# A minibinder along the sheet edge of an ACT domain

The starting design was a 74-residue minibinder that laid a strand and a helix against its target, an ACT domain-containing protein from Actinomycetota.

Target sequence: MLVLSGGNVDLLLLDQVLRHGLEAAGRYEAFAVRVPDVPGQLNRVTSAIAATGANVVAVDHGRQGIGLPFGYTEIRFEVETKSAEHYRELCDRLTNEGFDVID

Starting binder: SSRRELVLRFLKLLDAYTSRQPYSVRFSYDNGIRFSLRSPNASLSFTFYEDESEEEAEERMREALEEFRERLAS

Here is the predicted structure of the unmutated complex.
């Protein structure tokens, strides 16, 4: 338990510190992939992520990509991994399956 | 784990129901699986209960996604 002196600690600031620490440890990562804008592509990506044992925390398909090749879309992911090495394995897996990974 | 598998089943269903609409979804694994699904014109959230079978969870997933799709179509 932290002892907080002065009572001035912003809970949002504390949350930022904890999140930053998790990101620095490689446990919580964000990336995007560019895929053809056709049915089934989300399932292909998420199946590959699951094959490495990572947890999908968020998916954002806003369809607001700029500079995308015609017929392509960009899907953003947040994942929870066990370590930086696990995250690198995930990115290597996606690249080896032919996905264009934007980190 | 069963929680990761439920999330993957949801994402597979989501792909079938919302492939032409912008959306975002976020999952919380802390007290069961809770998620929220958002699009420009609709939002939906619900929780899988700890005592649900996978069959019960999938049935509720389909019902929720169908309701979400109908709201987008209206």
């Amino acid at each position: 338990m932290l002892v907080l002196s002065g009572g001035n600690v912003d809970l949002l600031l504390l949350d930022q510190v904890l999140r930053h620490g998790l990101e620095a440890a490689g446990r919580y990562e964000a990336f995007a992939v560019r895929v053809p804008d056709v049915p089934g592509q989300l399932n292909r990506v998420t199946s590959a992520i699951a094959a490495t044992g990572a947890n999908v925390v968020a998916v954002d398909h806003g369809r607001q990509g700029i500079g995308l090749p015609f017929g392509y879309t960009e899907i953003r992911f947040e994942v929870e991994t066990k370590s930086a090495e696990h995250y690198r394995e995930l990115c290597d897996r996606l690249t080896n399956e032919g996905f264009d990974v934007i980190d | 784990s069963s929680r990761r598998e439920l999330v993957l089943r949801f994402l597979k269903l989501l792909d079938a129901y919302t492939s032409r609409q912008p959306y975002s979804v976020r999952f919380s694994y802390d007290n069961g699986i809770r998620f929220s699904l958002r699009s420009p014109n609709a939002s939906l959230s619900f929780t899988f209960y700890e005592d649900e079978s996978e069959e019960e969870a999938e049935e509720r997933m389909r019902e929720a996604l169908e309701e979400f799709r109908e709201r987008l179509a209206s």

Every structure and effect on binding described here came from computation, with no experiment behind it.

The binder's first strand paired with the edge of the target's sheet: Y23, V25 and F27 made backbone hydrogen bonds with target H61, V59 and V57. From the binder's first helix, L8 and L11 covered target T46, A50 and V56, while K12 and D15 met target N43 and L42. At one end of the strand, binder R20 formed a salt bridge with target D37. At the other, binder R4 and Y29 both reached target N55.

## The paired strand and its neighbors

The first design carried Q21D/R26H. Q21 had grazed target H61 and R63, while R26 had a salt bridge to target E78 and a hydrogen bond to target Y28. Predicted affinity hardly moved, and the starting design remained the current lead. H26 rested against target A58 instead, suggesting that the arginine's polar contacts were dispensable.

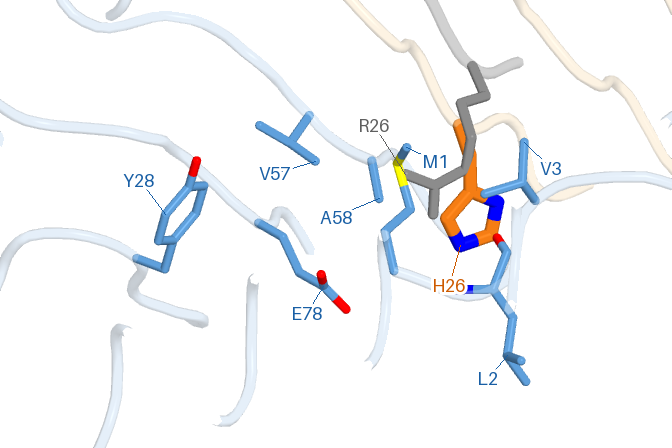
R26H near target Y28, A58 and E78, with the old side chain gray, the new one orange and target residues blue. These views use one predicted model apiece and draw its polar contacts as dashes; only those that persist from model to model count as bonds in the text.

R20K/Y23L/R26K changed the arginines paired with target D37 and E78, along with the tyrosine lying against target H61. This design ranked far lower. It could not be placed reliably on the target, so the cause was unclear, though lysine offers fewer hydrogen bonds than arginine and leucine lacks a flat ring.

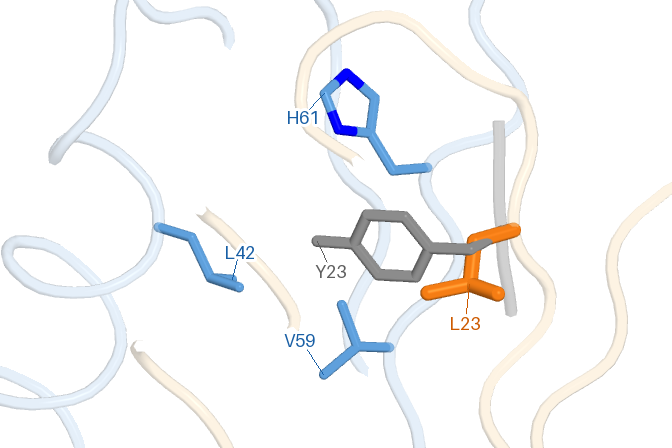
Y23L, overlaid on the earlier pose, beside target L42, V59 and H61.

In P22A/F27S, the proline had touched target G62 and the phenylalanine had covered target V56 and V57. The result was a large predicted loss. S27 kept the backbone pairing and added a hydrogen bond to target V57, but the nonpolar contact vanished and binder Y29 lost part of its hold. Uncovering the valines probably cost more than new polar contacts could repay.

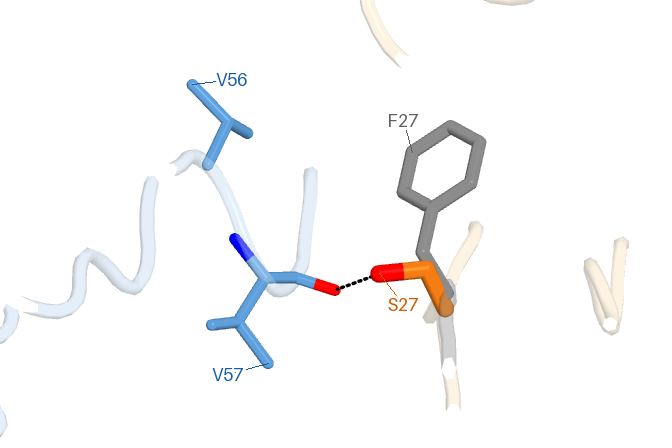
F27S beside target V56 and V57.

S19G/S24T replaced a loop serine that skimmed target R63 and a strand serine that leaned on target D60. Predicted affinity rose, and this became the current lead. G19 and T24 touched the target only lightly, while binder R26 gained contact with target A58 and binder F27 lost it with target V56. Those shifts do not explain the gain, although glycine may ease the loop and threonine generally suits strands.

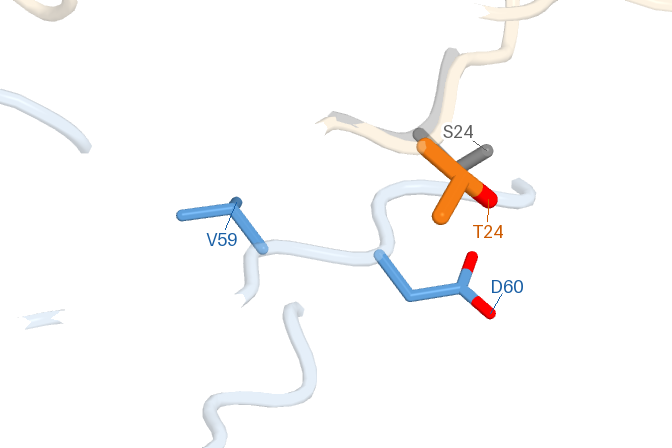
S24T beside target V59 and D60.

Next came D15I/T24N/F27I. D15 had touched target L42 and hydrogen-bonded to the backbone of target G40, T24 had brushed target V59 and D60, and F27 had paired with target V57. By the model, this design was far less likely to bind. With no dependable placement, the loss could not be traced to any one replacement.

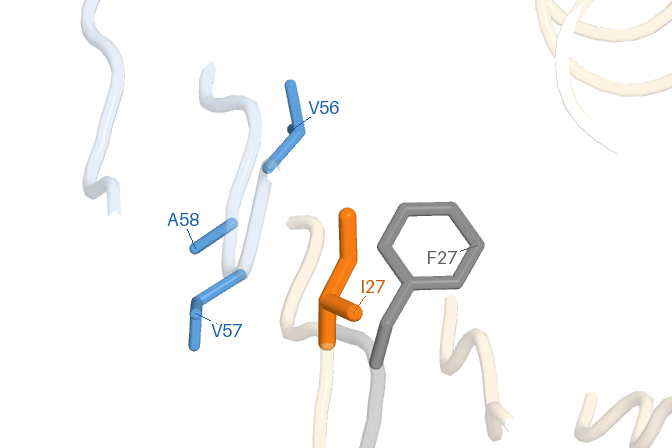
F27I, overlaid on the earlier pose, near target V56, V57 and A58.

Y23T/Y29H exchanged the tyrosines at either end of the strand, Y23 against target V59 and H61, and Y29 against target N55 and V56. Predicted affinity fell sharply, and the binder's position became uncertain. One or both large rings may have been holding down the strand's ends.

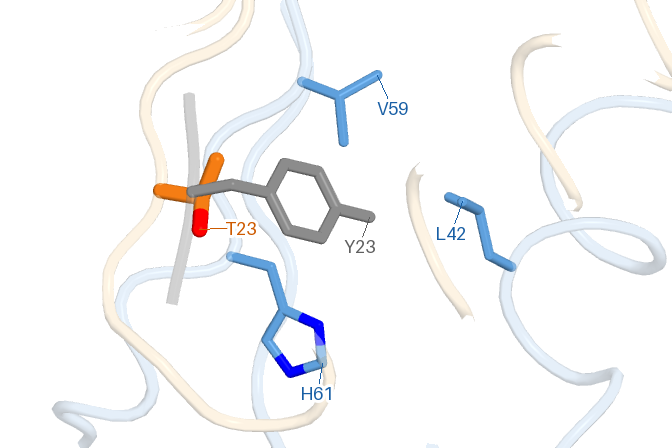
Y23T, overlaid on the earlier pose, near target L42, V59 and H61.

R4G/R26K/F27Y altered R4, which hydrogen-bonded to target G53, A54 and N55, plus the strand residues facing target E78 and V57. It ranked far below the current lead, and no clear binding arrangement emerged. Glycine removes the side chain and can loosen a helix, while tyrosine would bring a hydroxyl toward nonpolar valines; either might have contributed.

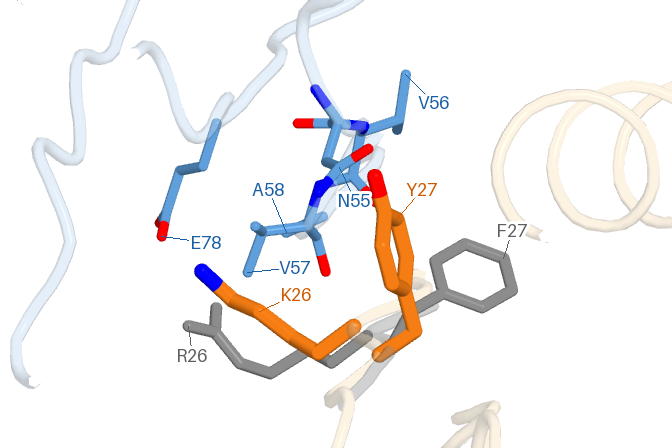
F27Y and R26K, overlaid on the earlier pose, near target V56, V57, A58 and E78.

L8V/Y23F/F27I involved the leucine against target T46 and A50, the tyrosine over target V59 and H61, and the phenylalanine paired with target V57. A predicted gain made this the current lead, with G19 and T24 carried along. V8 met target T46 and S47, F23 stayed against target H61, and I27 restored side-chain contact with target V56 and V57. Isoleucine, nonpolar and at home in strands, plausibly fitted those valines well. The credit belongs to the set, however, since F27I had also appeared in a large predicted loss.

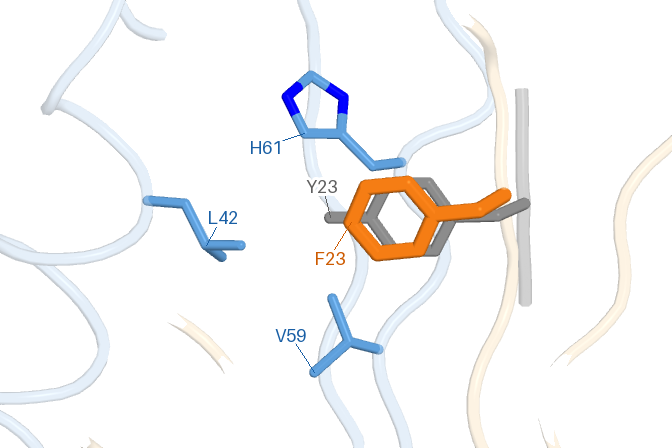
Y23F beside target L42, V59 and H61.

## The flanking loops and charged rim

P22A/Y29R/S36I changed the proline at target G62, the tyrosine that covered target N55 and hydrogen-bonded to the backbone of target V56, and a serine with no lasting target contact. Predicted affinity dropped steeply. A22 still met target G62, but neither R29 nor I36 engaged the target steadily, and binder V25 lost its packing against target V59. The missing tyrosine was a likely contributor.

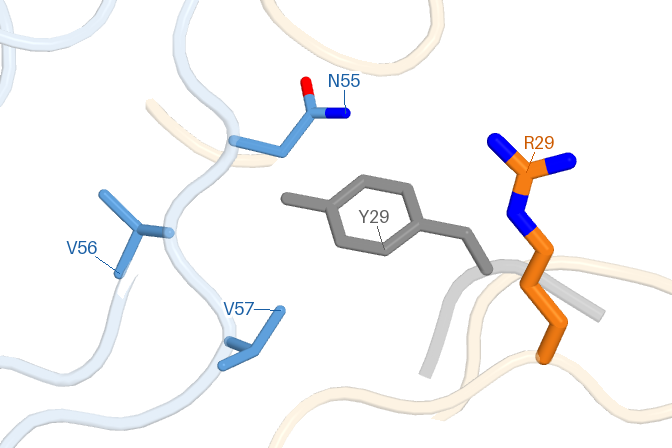
Y29R near target N55, V56 and V57.

R26E/S39A reversed the charge facing target E78 and replaced a serine outside the interface. The ranking was essentially unchanged, so the current lead stayed. E26 only grazed target V57 and A58, another sign that this salt bridge added little.

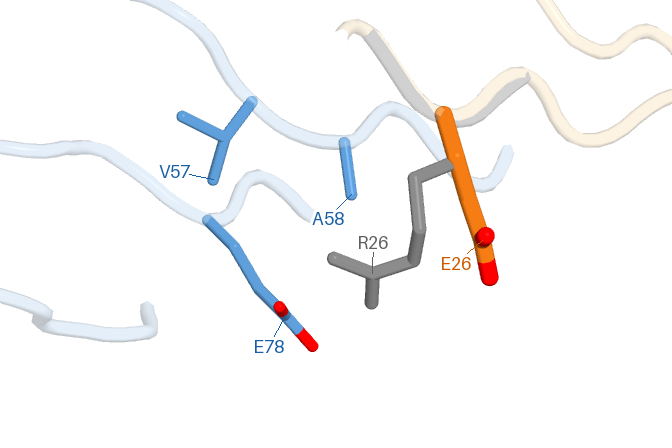
R26E near target V57, A58 and E78.

L6Q/Y17R/P22A combined two helix positions lacking steady target contacts with the proline beside target G62. There was no clear predicted gain or loss, and nothing was carried forward. A22 made lighter contact, while binder D15 gained hydrogen bonds to the backbone of target G40 and N43. The proline ring appeared to be optional.

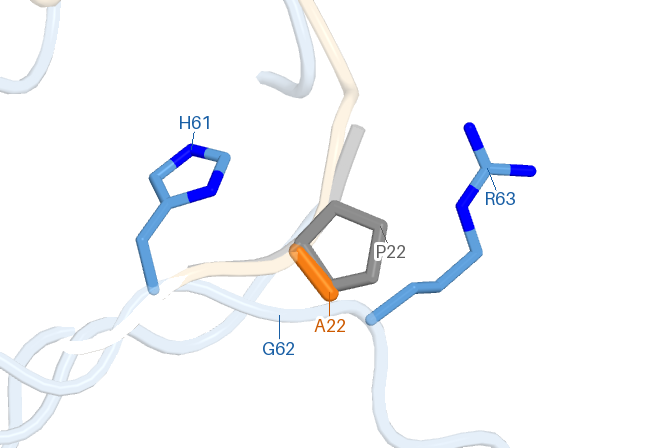
P22A beside target H61, G62 and R63.

R4M/R26K replaced the arginine hydrogen-bonded to target G53 and N55 and the one paired with target E78. Predicted affinity held level, leaving the current lead in place. K26 formed no salt bridge, and M4 settled against target A50, N55 and V56. Methionine's long nonpolar chain may have made up in packing what it gave up in hydrogen bonds.

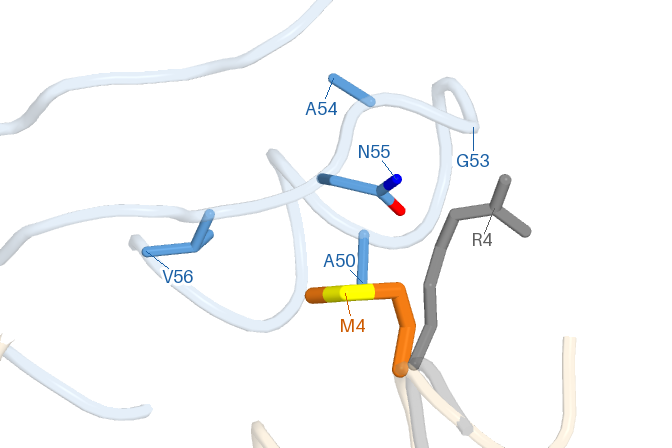
R4M among target A50, G53, N55 and V56.

In K12H/R20N/I27M, K12 had touched target N43, R20 had bonded to target D37 and R63, and I27 had covered target V56 and V57. The model made this design less likely to bind. H12 and M27 kept their predecessors' partners, whereas N20 lost steady contact altogether. That points tentatively to asparagine being too short, and lacking the charge, to hold target D37.

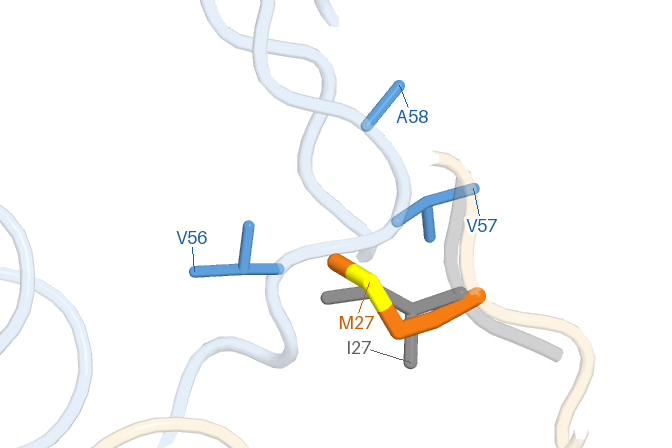
I27M beside target V56, V57 and A58.

R4V/R20K/F23Y changed the arginines at target N55 and D37 and returned a hydroxyl to the ring against target H61. A large predicted loss followed, with no trustworthy structure of the complex. Since earlier leads had accommodated Y23, the arginine replacements seemed the likelier cause.

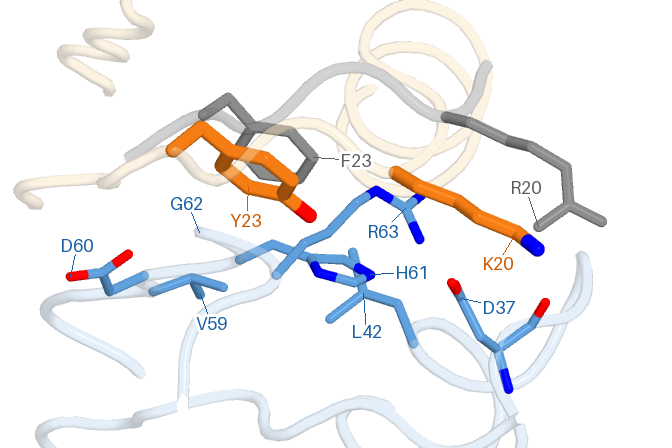
F23Y and R20K, overlaid on the earlier pose, near target D37, V59, H61 and R63.

## Around target N55 and the strand's valines

P22A/Y29R revisited the proline at target G62 and the tyrosine at target N55 and V56, this time leaving binder S36 alone. It ranked lower than the current lead. R29 found a salt bridge with target E80, which apparently could not substitute for the tyrosine's contacts. The earlier version had fared worse, suggesting that S36I added a cost there despite making no steady target contact.

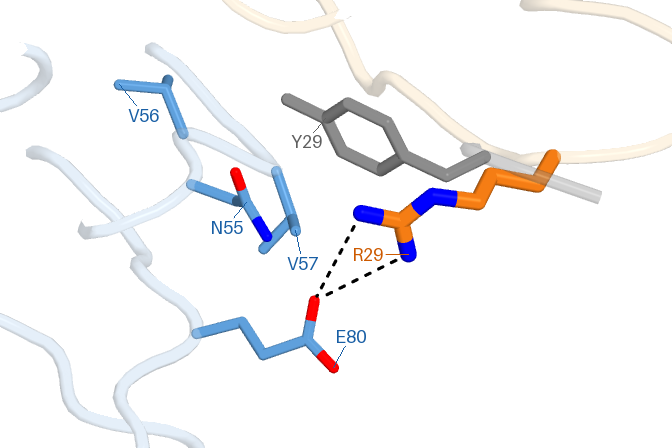
Y29R with target N55, V56, V57 and E80.

T24H/Y29L replaced the threonine against target D60 and that same tyrosine. Binding became far less likely by the model, which could not settle on a placement. Leucine retains nonpolar bulk but has neither ring nor hydroxyl, which may have mattered, though H24 could also have contributed.

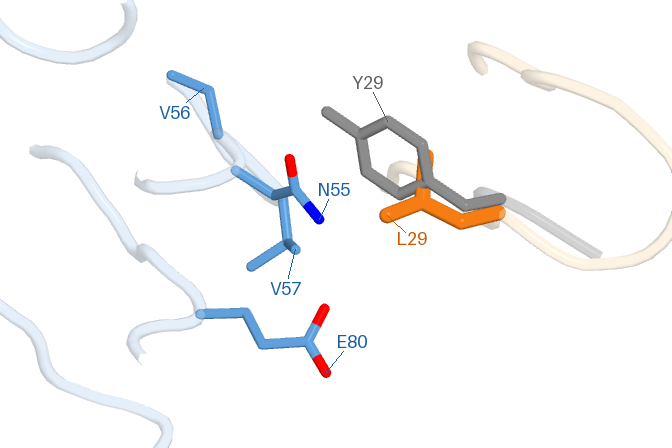
Y29L, overlaid on the earlier pose, near target N55, V56, V57 and E80.

R4K/Q21M/Y29T altered both residues meeting target N55, plus the glutamine skimming target H61 and R63. Predicted affinity fell a long way, and the new contacts could not be read reliably. Shortening both side chains around target N55 may have released that end of the interface.

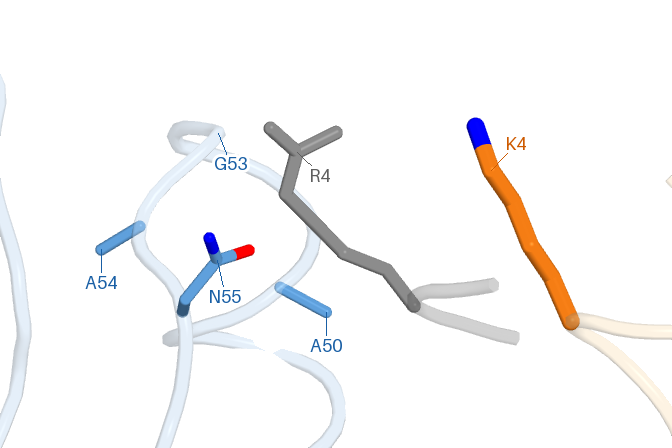
R4K, overlaid on the earlier pose, near target A50, G53, A54 and N55.

R26E/Y29R changed the partner of target E78 and the ring over target N55 and V56. The outcome was a predicted loss. E26 brushed target V57 and A58, and R29 scarcely reached target N55. Because R26E had been tolerated before, losing the tyrosine was the more probable reason.

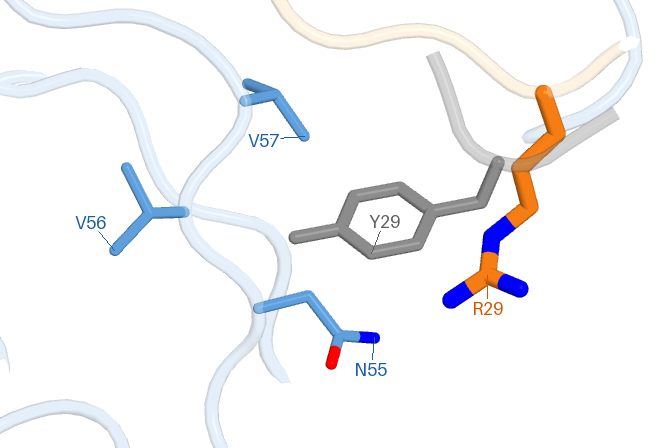
Y29R beside target N55, V56 and V57.

V25Y/R26Y/I27P rewrote the stretch that paired with target V59 and V57 and reached target E78. This design ranked far lower and had no well-defined position on the target. Proline lacks the backbone NH used in strand pairing, and tyrosine may have crowded the valine's space, but these effects were not separated.

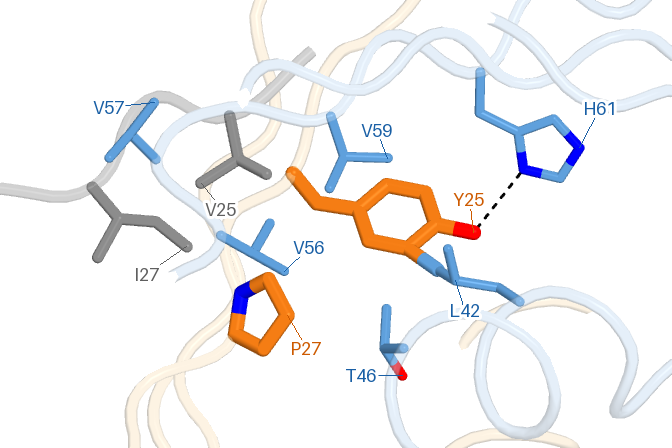
V25Y and I27P, overlaid on the earlier pose, near target L42, T46, V56, V57 and V59.

## The whole interface

The best design overall came from S19G/S24T followed by L8V/Y23F/F27I. It ranked far higher than the start, and its interface was predicted with confidence.

Final binder: SSRRELVVRFLKLLDAYTGRQPFTVRISYDNGIRFSLRSPNASLSFTFYEDESEEEAEERMREALEEFRERLAS

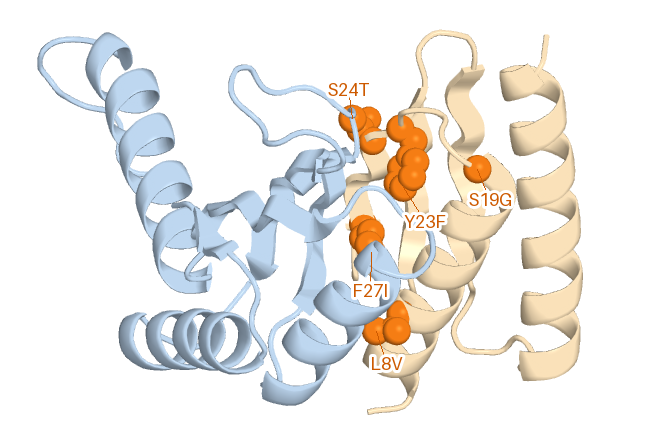
The final complex, with the target pale blue, the binder pale orange and side chains that differ from the start as orange spheres.

The predictions favor a binder strand that pairs with target V57, V59 and H61, carrying an aromatic ring at position 23, valine at 25 and a nonpolar side chain such as isoleucine at 27. Beside it, binder V8 and L11 supply nonpolar cover for target T46, and glycine at 19 with threonine at 24 is favored as a pair. The ends appear to need binder R20 for target D37 and binder Y29 for target N55 and V56. Every design replacing either ranked lower, although always with other replacements present.

Binder position 4 seems to want a long side chain, arginine or methionine, while position 22 can accept alanine and position 26 either charge. The predictions argue against a small polar residue or proline at 27, against removing the rings at 23 and 29, and against trading Y29's close fit for a new salt bridge.